A surface that mixes acidic side chains, aromatic rings and exposed backbone poses a demanding chemical problem: a binder must cover the rings without stranding polar groups that would rather stay in water. The target here, a DUF7574 domain-containing protein, presents such a site to a 69-residue helical minibinder. All structures and binding outcomes below come from computer models of the complex, not from measurement.

Target sequence: MAAFTKYDHSTGSYKAVPGTEDFIEVDVADTGGYSWSAFGVYFSPSARRYFWLSDSGCSCYSYGEYVASIEDFENGSREDALRAAKAEVTVPTKEDRWGDYFTQDQRDRILAAIRNFDEAAAAKEATK

Starting binder: SVEEIFREYFPGRDPEEAAREFYEYLRYYRSLGLSRNAAISMAAREFRPYAPSSRDVLRAAAALRRLLR

In the starting model, the binder's loop into helix 3 meets target Tyr34, Ser35 and Asp100. Helix 3 crosses target residues 56 to 58, and helix 4 runs past target Tyr66 and several acidic residues. Each candidate makes substitutions in the running best, initially this starting binder.

The first candidate changes binder Gly33 to Phe, Arg45 to Glu and Arg55 to Glu. The loop glycine grazes target Tyr34 and Trp98, Arg45 in helix 3 rests on target Tyr61 and Tyr66, and Arg55 in helix 4 forms a salt bridge with target Glu71. The set is predicted to be severely damaging. No reliable pose emerges, but reversing two charges beside an acidic surface plausibly causes repulsion.

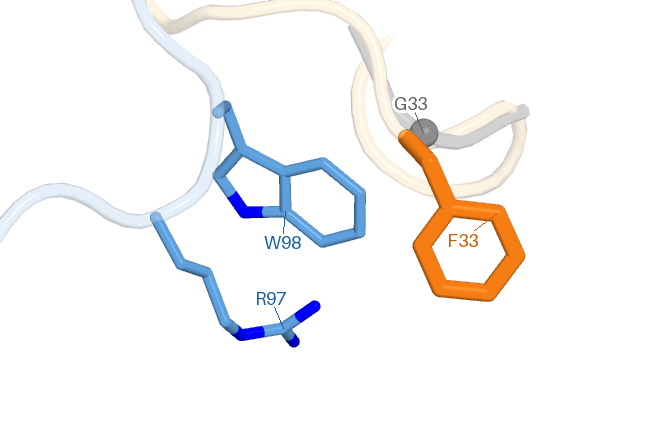
Gly33 to Phe, overlaid on the earlier pose near target Arg97 and Trp98, with the old residue gray, the new one orange and the target's residues blue. These views use one predicted model apiece and draw its polar contacts as dashes; the text follows the consensus of the predictions, so the two can differ.

The next candidate alters helix 4 with Val57 to Tyr, Leu58 to Arg and Arg59 to Glu. Val57 and Leu58 both touch target Tyr66, the leucine also meets target Leu53, and Arg59 lies against target Glu74. These substitutions are predicted to destabilize the complex greatly. The binder cannot be placed with confidence, so the cost of adding charge to a nonpolar contact and acid beside acid is only inferred.

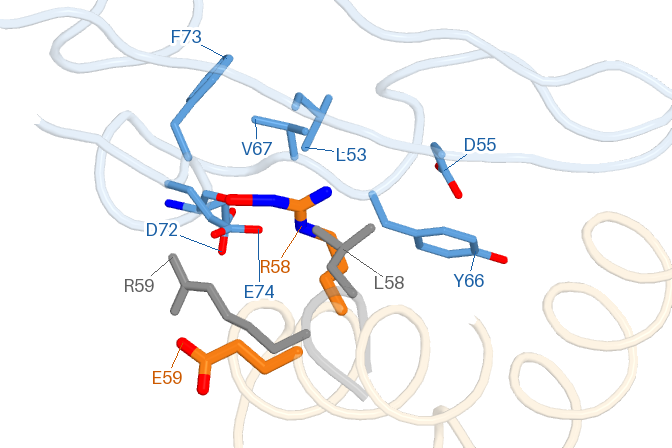
Leu58 to Arg and Arg59 to Glu, with target Leu53, Tyr66, Asp72 and Glu74.

Ser41 to His replaces a small helix 3 residue that sits against target Ser56. The substitution is predicted to be damaging. The pose becomes uncertain, perhaps because a ring does not fit so close to the target strand.

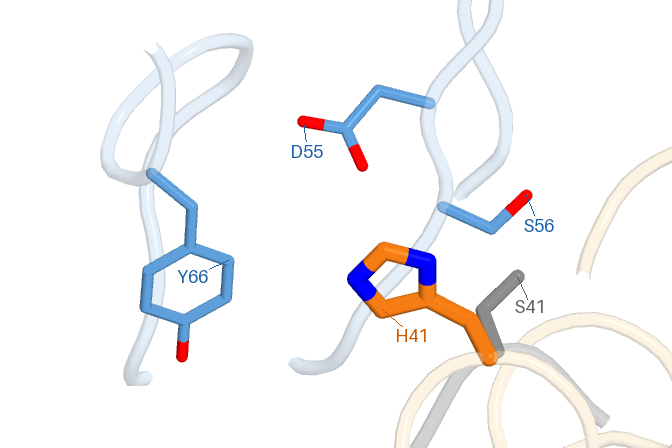
Ser41 to His, with target Asp55, Ser56 and Tyr66.

Arg59 to Leu and Arg65 to Ser replace helix 4 residues that respectively touch target Glu74 and hydrogen-bond to target Ser54. The pair is predicted to be highly damaging. There is no dependable pose to inspect, though losing positive charge probably reduces attraction to this acidic site.

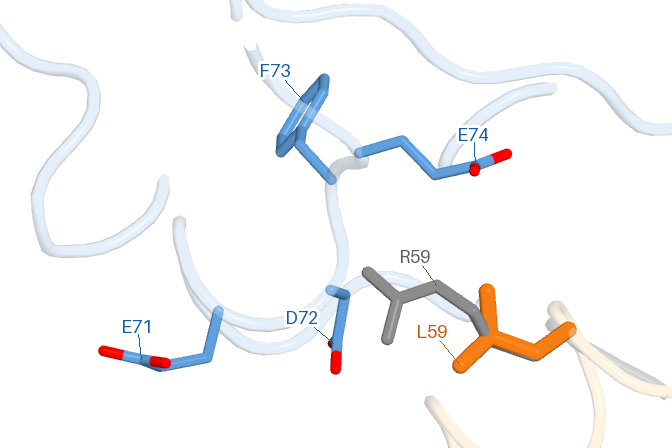
Arg59 to Leu, overlaid on the earlier pose beside target Glu71, Asp72 and Glu74.

Leu58 to Lys changes only the binder residue lying on target Leu53 and Tyr66. It is predicted to destabilize the complex. No clear binding arrangement results. Lysine has a long hydrocarbon stem, but its charged tip is likely costly to bury among nonpolar groups.

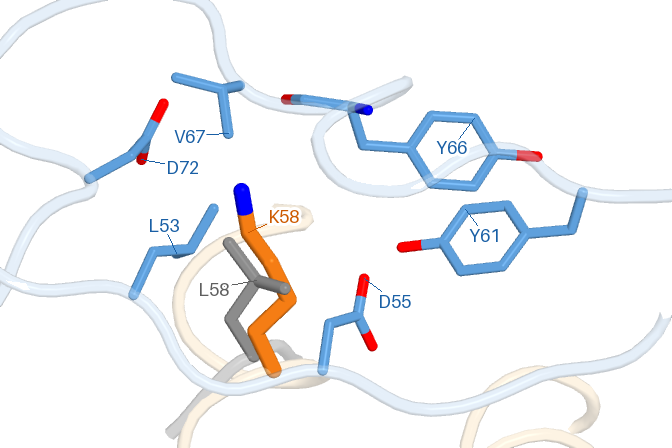
Leu58 to Lys, with target Leu53, Tyr66 and Val67.

Another candidate combines Arg36 to Asn, Arg48 to Ile and Val57 to Phe. Arg36, at the start of helix 3, hydrogen-bonds to target Tyr101 but sits near the like charge of target Lys94; the other two touch target Tyr66. The combination is predicted to be advantageous and becomes the running best. Asn36 rests on target Trp98, while Ile48 and Phe57 both meet target Tyr66. Relief of repulsion and better cover for the tyrosine may each contribute.

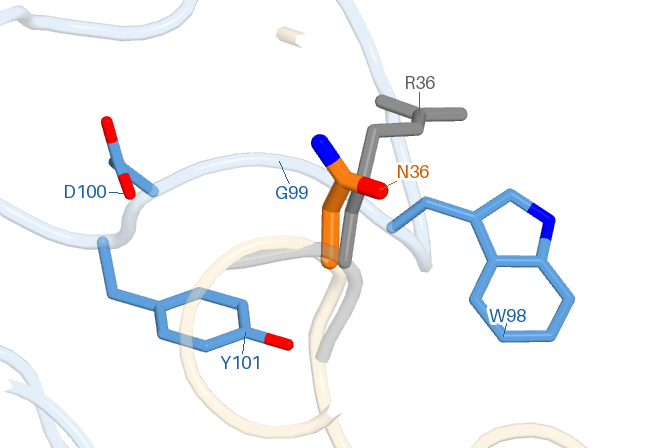
Arg36 to Asn, with target Trp98, Asp100 and Tyr101.

Arg30 to His, in helix 2, comes with Asn36 to Arg. Both outgoing residues lie against target Trp98. The pair is predicted to stabilize the complex and is carried forward. His30 keeps the ring contact, and the restored Arg36 now forms a salt bridge with target Asp96 and a backbone hydrogen bond with target Trp98. Binder Leu26 and Leu34 also engage that tryptophan. Arginine seems to suit position 36 once it has an acidic partner, although the two substitutions cannot be credited separately.

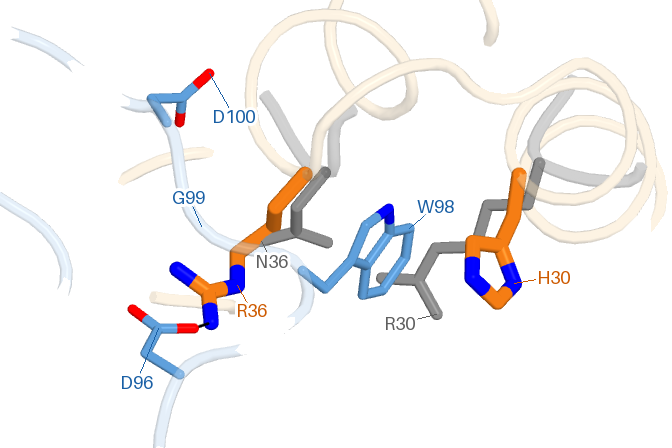
Asn36 to Arg and Arg30 to His, with target Asp96 and Trp98.

Phe57 to Val returns a binder position touching target Tyr66 to its original residue. The reversal is predicted to be damaging. Val57 makes no lasting target contact, and binder Leu58 slips off target Tyr66 and Val67. In this setting, the larger ring apparently holds the nonpolar cluster together.

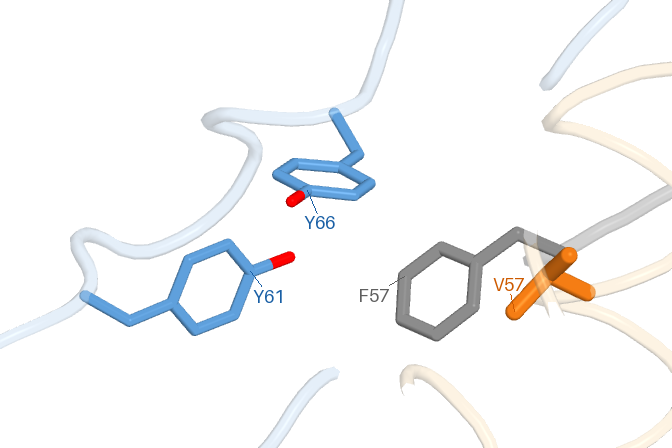
Phe57 to Val, with target Tyr61 and Tyr66.

Ala39 to Met and Arg66 to Met come next. The helix 3 alanine only brushes target Trp98, whereas the helix 4 arginine forms salt bridges with target Glu74 and Glu88. The candidate is predicted to destabilize the complex. Met39 gains little contact and Met66 merely skims target Glu88, so the lost charge pairing is a likely cause.

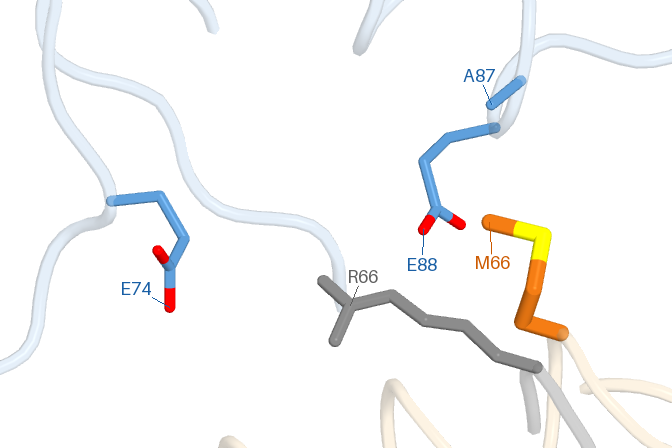
Arg66 to Met, with target Glu74, Ala87 and Glu88.

The following candidate makes Leu34 to Thr, Arg36 to Ala and Leu58 to Met. Loop residue Leu34 nestles against target Tyr34, Ser35 and Cys58, Arg36 holds target Asp96 and Trp98, and Leu58 meets target Tyr66, Val67 and Asp72. The set is predicted to be damaging. All three replacements make only glancing contacts, suggesting a looser fit that new hydrogen bonds elsewhere do not offset.

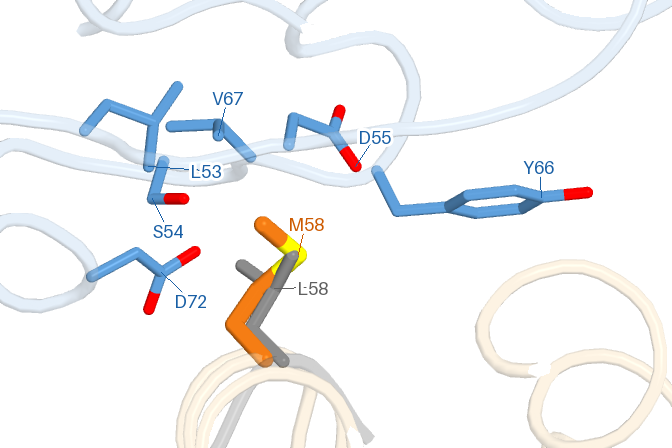
Leu58 to Met, with target Leu53, Tyr66, Val67 and Asp72.

His30 to Trp, Ser35 to Ile and Phe57 to Thr span both aromatic patches. His30 touches target Trp98, Phe57 touches target Tyr66, and the binder's Ser35 hydrogen-bonds to the target's Ser35 and Asp100. Together they are predicted to destabilize the complex severely. Trp30 still meets target Trp98, but Ile35 cannot make side-chain hydrogen bonds, Thr57 has no stable contact, and binder Arg36 loses its salt bridge. Both patches probably suffer.

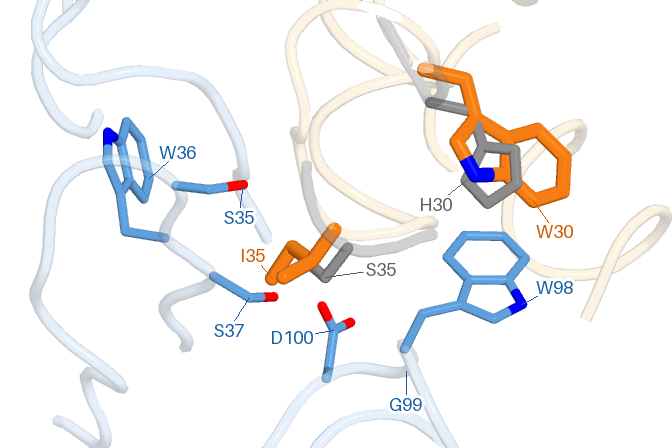
Ser35 to Ile and His30 to Trp, with target Ser35, Trp36, Trp98 and Asp100.

Asn37 to Phe is joined by Ile48 to Leu and Leu58 to Ile. Asn37, in helix 3, hydrogen-bonds to target Asp100, and the other two contact target Tyr66. This candidate is predicted to be damaging. Phe37 trades those bonds for contact with target Tyr101; Leu48 stays on target Tyr66, but Ile58 leaves it. The added ring seems a poor exchange for what is lost.

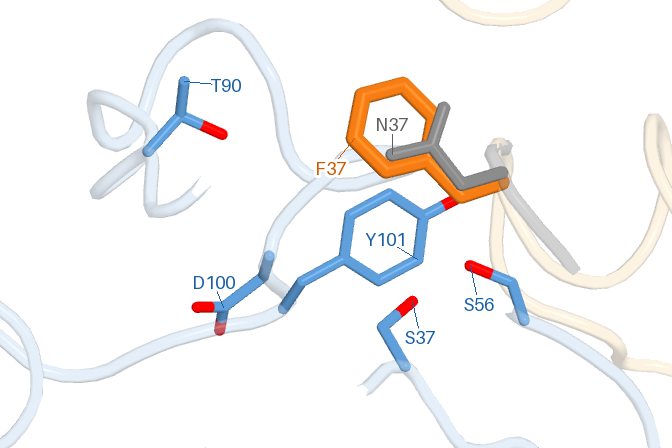
Asn37 to Phe, with target Asp100 and Tyr101.

Arg55 to Gly removes a helix 4 side chain that by now only grazes target Glu71 and Asp72. The substitution is predicted to be advantageous and enters the running best. Glycine itself hardly reaches the target, but binder Arg59 gains a salt bridge with target Asp72, and binder Ser41 bonds to the backbone of target Ser56. Although glycine usually weakens a helix, shedding an underused side chain may let other residues settle into place.

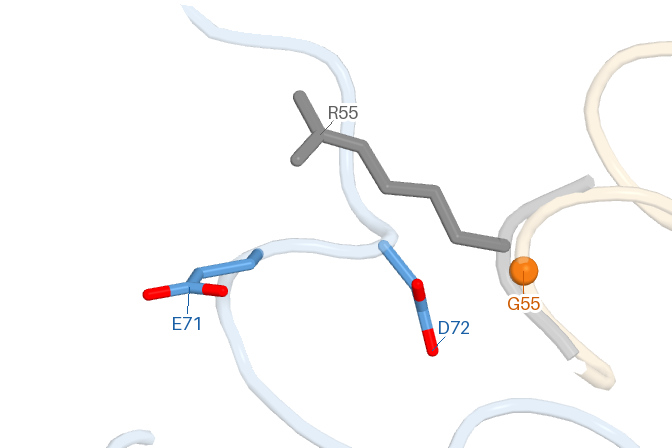
Arg55 to Gly, with target Glu71 and Asp72.

Arg36 to Asn, Ala38 to Val and Arg59 to Lys follow. The arginines pair with target Asp96 and Asp72 respectively, and Ala38 in helix 3 lies on target Gly57. The result is predicted to be strongly damaging. Both salt bridges disappear, even though lysine keeps the charge. Val38 also reaches target Ser35, and its bulk may explain why binder Ser35 loses a backbone hydrogen bond there.

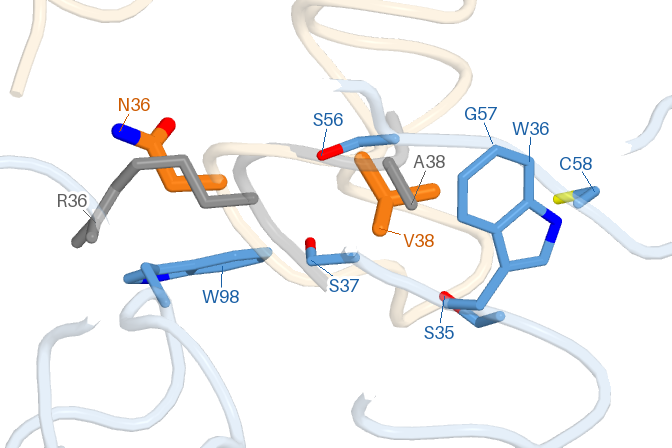
Ala38 to Val and Arg36 to Asn, with target Ser35, Gly57 and Trp98.

Asn37 to Gln, Ala38 to Gln and Leu58 to Met lengthen side chains that meet target Asp100, Gly57 and Tyr66, in that order. They are predicted to destabilize the complex markedly. Gln37 touches target Asp100 without hydrogen bonding, and Met58 retains only the tyrosine contact. Gln38 bonds to the backbone of target Ser35, while binder Ser35 loses its bonds to that residue. This polar network appears to need short side chains.

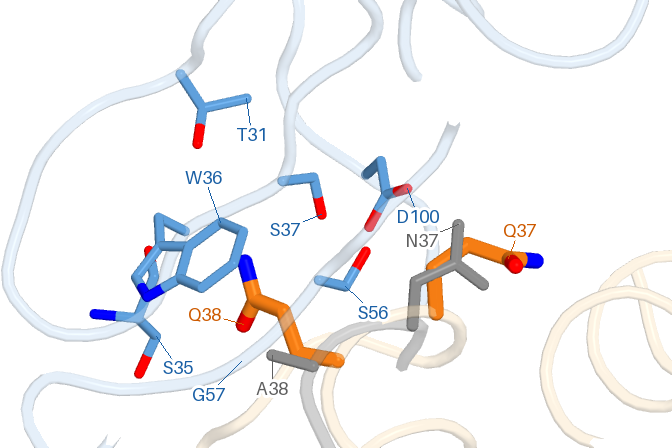
Ala38 to Gln and Asn37 to Gln, with target Ser35, Trp36, Ser56 and Asp100.

Met42 to Ser is paired with Arg59 to Gln. The helix 3 methionine covers target Gly57, Cys58 and Tyr61, and the arginine pairs with target Asp72. The candidate is predicted to be very damaging. Ser42 scarcely reaches the target strand and Gln59 finds no steady partner, so lost packing and lost charge could both matter.

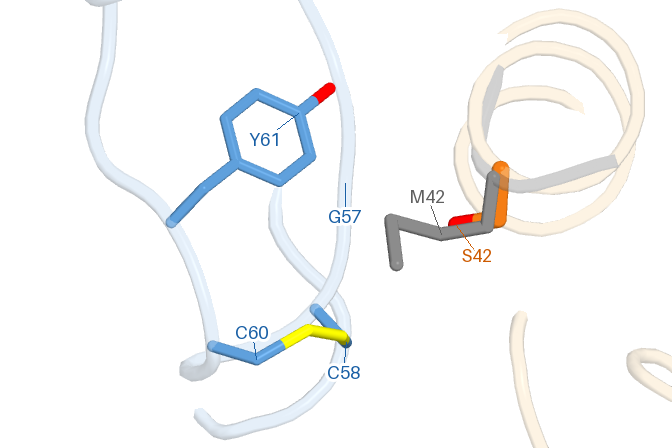
Met42 to Ser, with target Gly57, Cys58 and Tyr61.

Met42 to Asn alters that same strand contact, alongside Ile48 to Arg and Phe57 to Val, both at positions touching target Tyr66. The set is predicted to stabilize the complex and becomes the running best. Asn42 hydrogen-bonds to the backbone of target Cys58 and still meets target Tyr61, while binder Arg45 gains a salt bridge with target Asp55. Val57 now rests on target Tyr66, which Arg48 only brushes. Since Phe57 to Val alone is predicted to be damaging in an earlier design, the new polar contacts may compensate for it or reposition the valine.

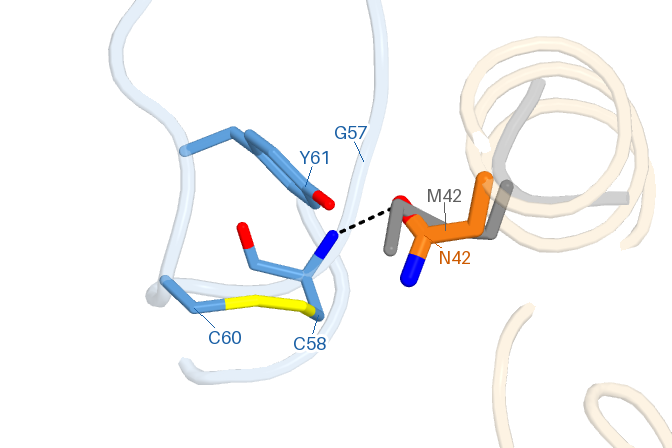
Met42 to Asn, with target Gly57, Cys58 and Tyr61.

This candidate is the best overall, with a confidently modeled interface and a complex predicted to be far more favorable than the starting one. Its net substitutions are Arg30 to His, Met42 to Asn and Arg55 to Gly.

Final binder: SVEEIFREYFPGRDPEEAAREFYEYLRYYHSLGLSRNAAISNAAREFRPYAPSSGDVLRAAAALRRLLR

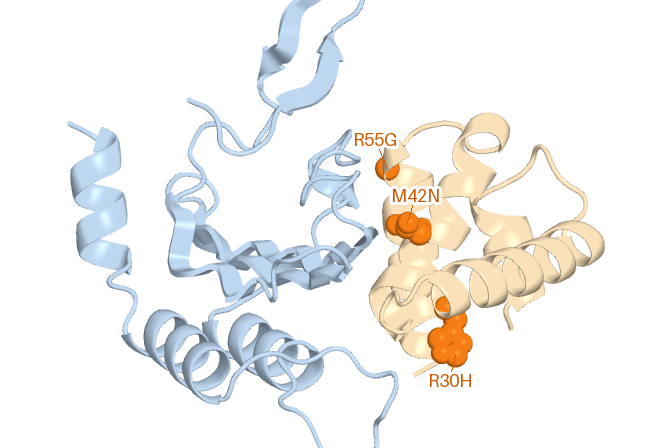
The whole final complex, with the target pale blue, the binder pale orange and side chains that differ from the start as orange spheres.

The predictions favor a binder that covers both aromatic patches and satisfies the polar groups around them. Target Trp98 is held by binder Leu26, His30, Leu34 and Arg36, with the arginine also reaching target Asp96. Nearby, the binder does best with short hydrogen-bonding side chains at Ser35 and Asn37, small residues at Ala38 and Ser41, and an Asn42 that can bond to target backbone. Around target Tyr66, the models favor binder Leu58 and a nonpolar residue at 57, whose best size depends on its neighbors, with glycine at 55. Binder arginines at 45, 59 and 66 pair with target Asp55, Asp72 and Glu74, and binder Arg65 bonds to target Ser54.

The predictions argue against charge at binder position 58 and bulk at 41. Less directly, because those substitutions come in groups, they also discourage enlarging 38, making 35 or 37 nonpolar, placing acids opposite the target's acids, and removing arginines that have a firm acidic partner.